# Editing a minibinder against the Veillonellaceae ribonuclease P protein component

The binder covers a patch of strands on the ribonuclease P protein component from Veillonellaceae, where aromatic and aliphatic side chains are bordered by helices and loops carrying lysines and arginines.

Target sequence: MYELTKEQRLCKNHEYQLVYRRGKSYVNRRVVLYVLPRSPKQPTRIGFVTGKKIGCAVERNRCRRLMKEVYRLHQFELRDGFDLVLIGRSSLKYAGYKDAEHSILQLFRHARVLKKK

Starting sequence of the 66-residue minibinder: MVAGMSDEELERAAAEIVREQSEGSAEENRELARAFVRYAAEYRQEVSIQQSFNLFLLYEFEVDPN

All structures and binding outcomes here are computational predictions, and none comes from an assay. Each step edits the parent, meaning the best binder so far, and is compared with it.

## Step 1: p.Glu62Tyr

What does an aromatic ring do in the binder's C-terminal loop? The edit is computed to be neutral, so the parent stays. Like the glutamate, Tyr62 rests against target Lys53. It adds a backbone hydrogen bond with target Lys52, but binder Glu60 loses its backbone bond to Lys53, possibly offsetting the gain.

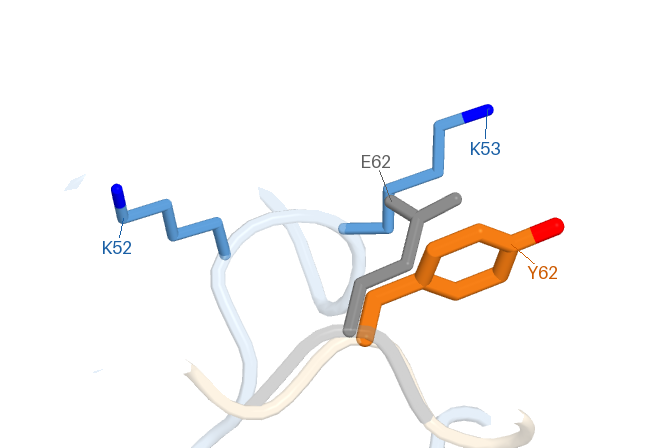
Close-up of p.Glu62Tyr, with the old side chain in gray, the new one in orange, and target Lys52 and Lys53 in blue. Throughout, dashed lines are the polar contacts of just the one model drawn; the text follows the consensus of the predictions, so the two can differ.

## Step 2: p.Glu62Gly

What if that side chain is removed altogether? This is computed to be favorable, and Gly62 is carried forward. It gives up the packing against target Lys53 and bonds backbone to backbone with target Lys52, this time without costing binder Glu60 its bond. Glycine's flexibility may let the loop satisfy both.

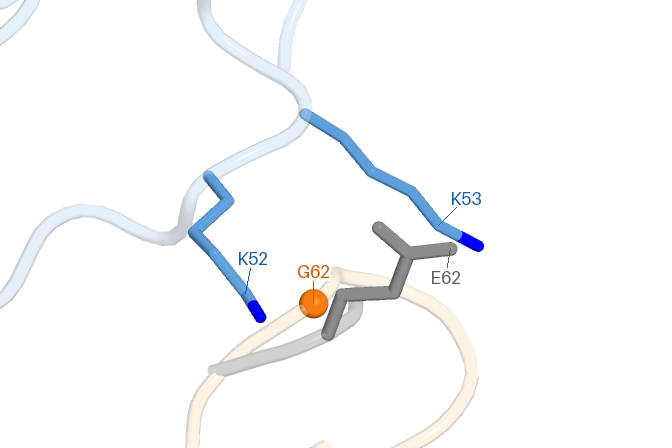
The edit p.Glu62Gly beside target Lys52 and Lys53.

## Step 3: p.Pro65Ile

How does isoleucine compare with proline near the binder's end? The exchange is computed to make little difference and is not kept. Ile65 retains the backbone hydrogen bond to target Gln17 and adds packing against target Tyr20, while binder Gln51 loses contact with target Arg21, perhaps an even trade.

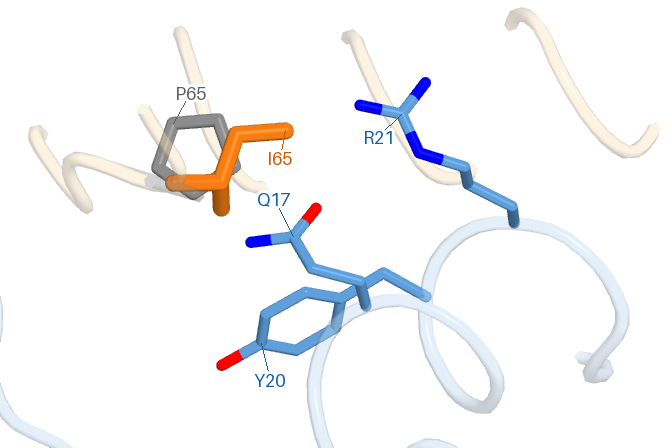
The edit p.Pro65Ile with target Gln17, Tyr20 and Arg21.

## Step 4: p.Gly24Leu

What happens when the loop after helix 1 gains a leucine? The result is computed to be favorable and becomes the parent. Glycine has no lasting target contact, whereas Leu24 lies against target Asn28 and Arg29, plausibly covering the nonpolar stems of these polar residues.

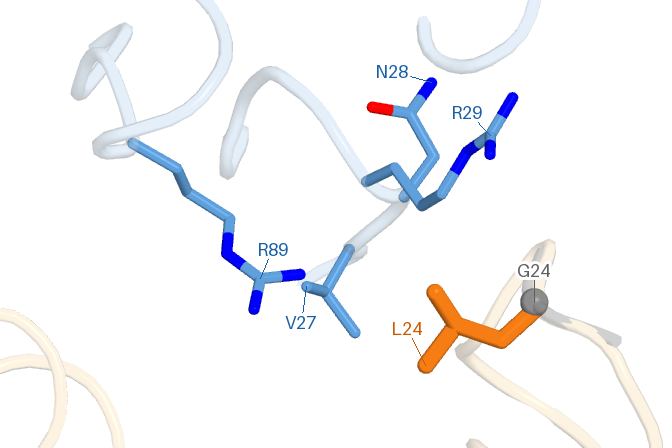
The edit p.Gly24Leu near target Val27, Asn28, Arg29 and Arg89.

## Step 5: p.Asn54Gln, p.Leu57Ile and p.Glu60Phe

How does helix 3 respond to these edits together? They are computed to be strongly unfavorable and are discarded. Binder Asn54 hydrogen-bonds to target Ser25, Tyr34 and the backbones of Tyr20 and Gly23. The longer Gln54 packs more widely but loses the Tyr20 bond.

Ile57 settles against target Tyr34, which leucine only grazes, and Phe60 loses the backbone bond to target Lys53. Binder Gln21 gains a bond to target Ser25, while binder Gln51 leaves target Arg21. Disturbed hydrogen bonding may explain the drop, but no single edit can be blamed.

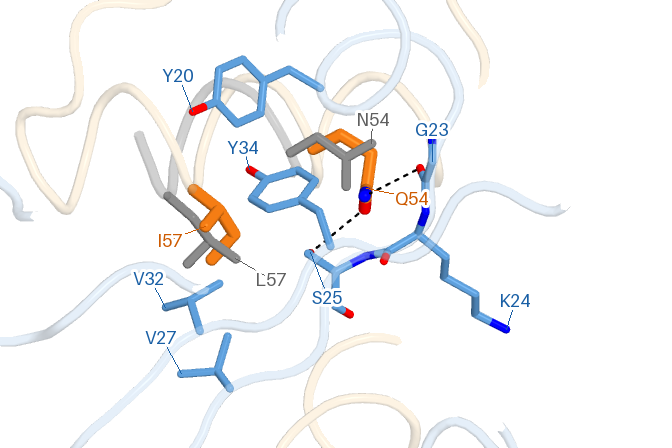
The edits p.Asn54Gln and p.Leu57Ile among target residues including Tyr20, Gly23, Ser25 and Tyr34.

## Step 6: p.Leu57Met

Does an unbranched side chain suit this spot on helix 3? Methionine is computed to be unfavorable, so Leu57 remains. Leucine only brushes target Ser25, Val32 and Tyr34. Met57 packs against target Val27 and Val32, and binder Glu23 regains contact with target Asn28. These added contacts do not explain the decline.

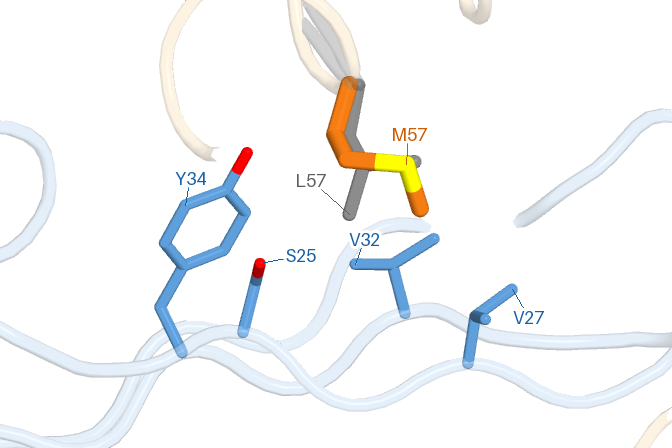
The edit p.Leu57Met facing target Ser25, Val27, Val32 and Tyr34.

## Step 7: p.Leu24Ser

Can a small polar residue serve at loop position 24? Serine is computed to be strongly unfavorable, and the parent stands. It scarcely reaches target Asn28 and Arg29, supporting the idea that leucine's nonpolar bulk matters here.

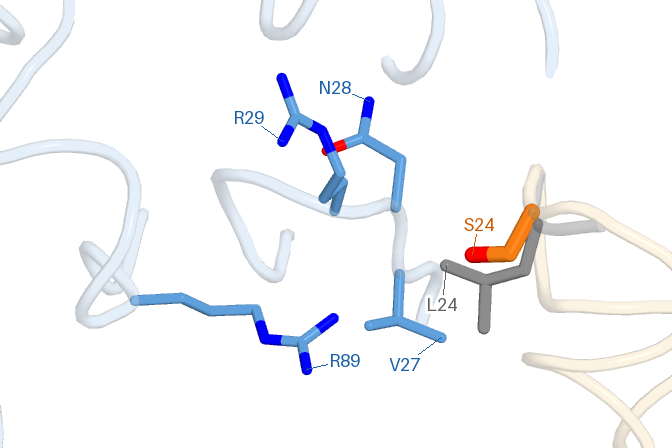
The edit p.Leu24Ser near target Val27, Asn28, Arg29 and Arg89.

## Step 8: p.Gln21Thr, p.Leu24Gln and p.Gln51Asp

What comes of editing helix 1, the following loop and helix 3 at once? The combination is computed to be unfavorable and is dropped. Thr21 keeps the backbone bond with target Val27 but stops packing against target Lys24. Gln24 still touches target Asn28 and exchanges contact with target Arg29 for a hydrogen bond to target Arg89. The shorter Asp51 hardly meets target Arg21. Lost packing may be responsible, though the effects are entangled.

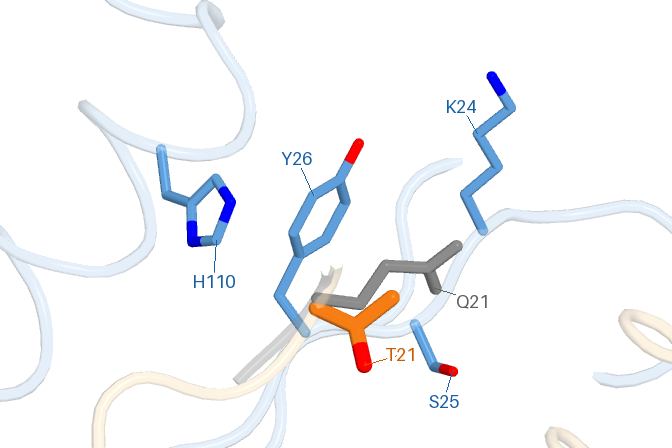
The edit p.Gln21Thr with target Lys24, Ser25, Tyr26 and His110.

## Step 9: p.Tyr43Lys, p.Gln51Glu and p.Pro65Ile

How does Ile65 fare alongside new charges on helices 2 and 3? This set is computed to be favorable, and all three edits enter the parent. Position 43 has no steady target contact before or after. Glu51 keeps the packing against target Arg21, whose positive charge it may complement. Ile65 meets target Tyr20 but loses the backbone bond to target Gln17. Since p.Pro65Ile alone is neutral in an earlier parent, the gain can be credited only to the set.

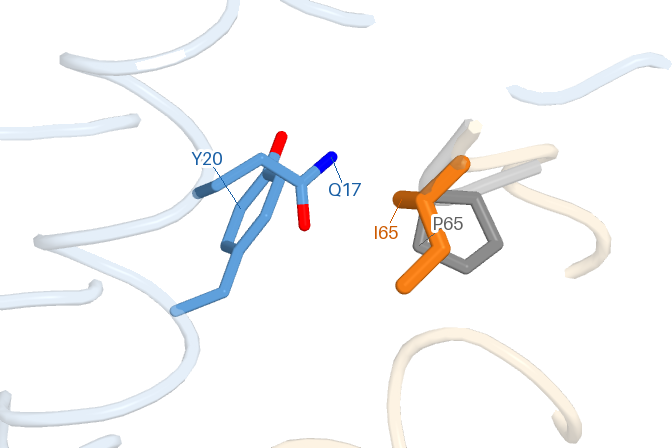
The edit p.Pro65Ile beside target Gln17 and Tyr20.

## Step 10: p.Leu24Arg, p.Gln50Thr and p.Phe61Met

What follows from replacing three packing side chains? Together the edits are computed to be unfavorable, and none is retained. Arg24 touches target Asn28, loses target Arg29 and brings its positive charge near target Arg89. On helix 3, Thr50 loses target Lys24, while Met61 keeps target Val32 and trades target Arg89 for Ile87. Repulsion and lost packing may outweigh binder Gln21's new hydrogen bonds to target Ser25.

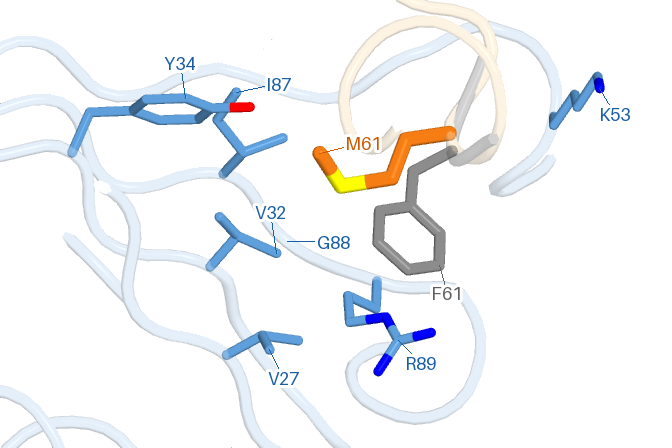
The edit p.Phe61Met among target residues including Val32, Ile87 and Arg89.

## Step 11: p.Gln21Thr

What does this helix 1 edit do alone? It is computed to be neutral, so Gln21 stays. Packing shifts from target Lys24 to Tyr26, and the backbone bond with target Val27 persists. This suggests that the decline in step 8 involves the other edits.

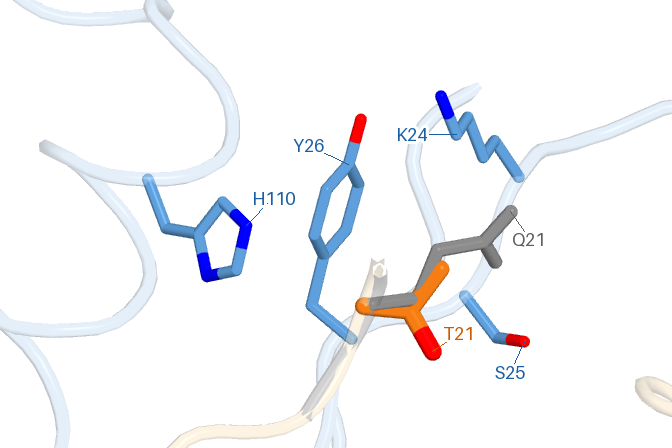
The edit p.Gln21Thr beside target Lys24, Ser25, Tyr26 and His110.

## Step 12: p.Asn66Gln

Does lengthening the terminal side chain matter? The computed outcome is about the same, leaving the parent in place. Asn66 has no stable target contact, and Gln66 only skims target Asn13 and Gln17, probably too lightly to count.

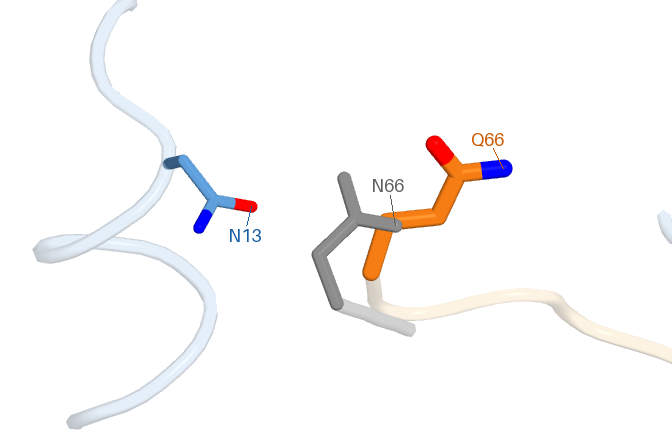
The edit p.Asn66Gln near target Asn13.

## Step 13: p.Glu28Trp

What if a large ring replaces a charge on helix 2? Tryptophan is computed to be strongly unfavorable and is rejected. Glu28 packs against target Arg29 and forms a salt bridge with it. Trp28 instead contacts target Val27, Val32 and Ile87 and hydrogen-bonds to target Tyr34, with the binder docked differently. Losing the charge pair and adding bulk may undermine the original arrangement.

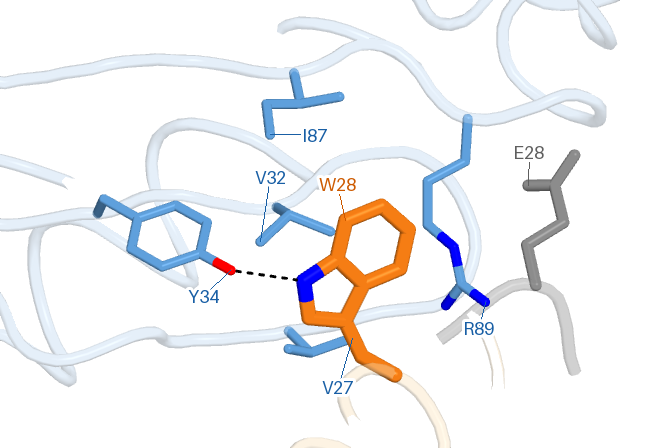
The edit p.Glu28Trp, with the old binder overlaid on the new pose, near target Val27, Val32, Tyr34, Ile87 and Arg89.

## Step 14: p.Leu57Pro

How does proline fit at position 57? It is computed to be highly unfavorable, so leucine stays. Light contact with target Val32 becomes firmer, and binder Asn54 gains a bond to the backbone of target Ser25. The likely cost lies within helix 3, since proline lacks the amide hydrogen used in helical bonding.

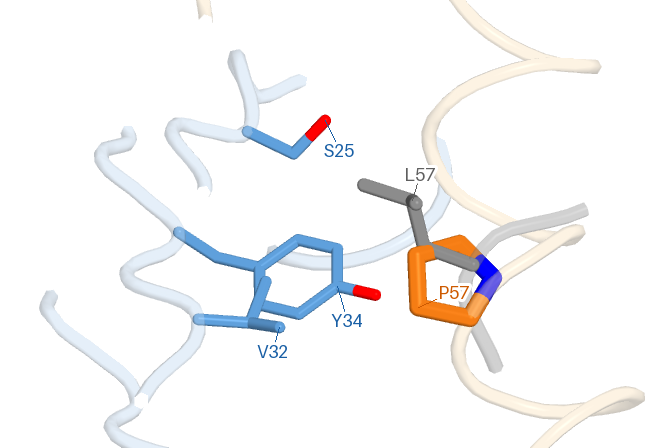
The edit p.Leu57Pro facing target Ser25, Val32 and Tyr34.

## Step 15: p.Glu23Ala, p.Glu51Gln and p.Ile65Val

What results from removing two charges and trimming Ile65? This step is computed to be unfavorable and is not carried forward. In the loop, Ala23 keeps the backbone bond with target Val27 but loses packing against target Gln106, Leu107 and His110, along with the His110 hydrogen bond. Gln51 still meets target Arg21, and Val65 keeps target Tyr20 while regaining the bond to target Gln17. Position 23 is a plausible cause, but it is not isolated.

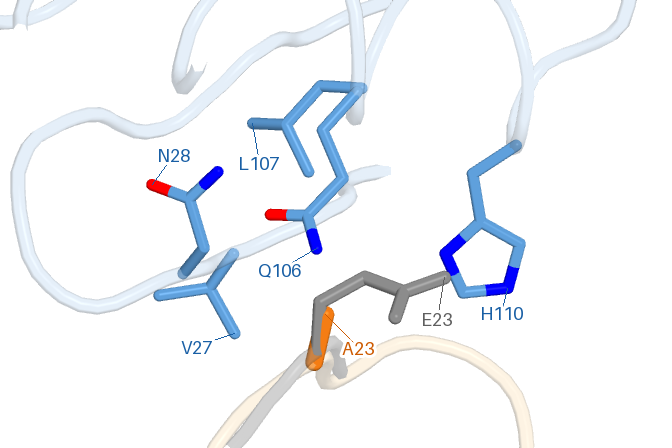
The edit p.Glu23Ala with target Val27, Asn28, Gln106, Leu107 and His110.

## Step 16: p.Glu8Ala

What does alanine do early in helix 1? It is computed to be neutral, and the parent is unchanged. Neither residue makes steady contact with the target, which probably explains the indifference.

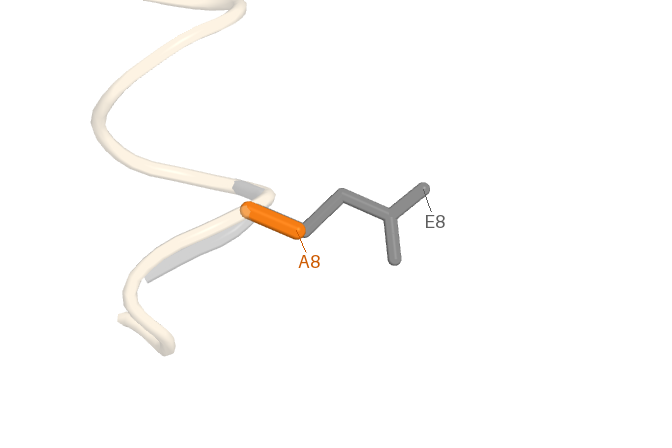
The edit p.Glu8Ala, with no target residue close enough to draw.

## The resulting binder

The best design carries p.Gly24Leu, p.Tyr43Lys, p.Gln51Glu, p.Glu62Gly and p.Pro65Ile. It is computed to be far more favorable than the start, with a confidently predicted interface.

Final sequence: MVAGMSDEELERAAAEIVREQSELSAEENRELARAFVRYAAEKRQEVSIQESFNLFLLYEFGVDIN

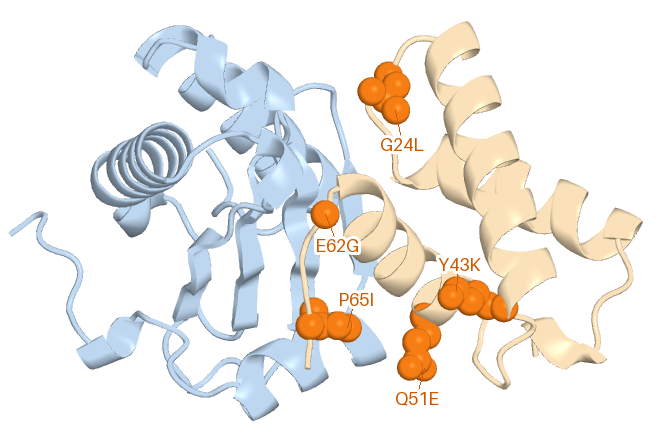
The final complex, with the target pale blue, the binder pale orange and the side chains that differ from the start as orange spheres.

## What the target wants

The predictions most clearly favor a bulky nonpolar residue at binder position 24 against target Asn28 and Arg29, glutamate at 28 to pair with that arginine, and glycine at 62 for backbone bonding with target Lys52. Combined edits give weaker support to binder Glu23 at target His110, Glu51 at target Arg21, Ile65 at target Tyr20, and the short amide of Asn54 around target Ser25. Binder Leu58, Phe61 and Val63 cover the target's hydrophobic patch of Tyr20, Val32, Tyr34, Val49 and Ile87, though none is edited alone.

The predictions disfavor serine at binder position 24, tryptophan at 28, methionine or proline at 57, and possibly positive charge near target Arg89. They tend to favor new contacts that leave the existing hydrogen bonds, salt bridge and helices intact.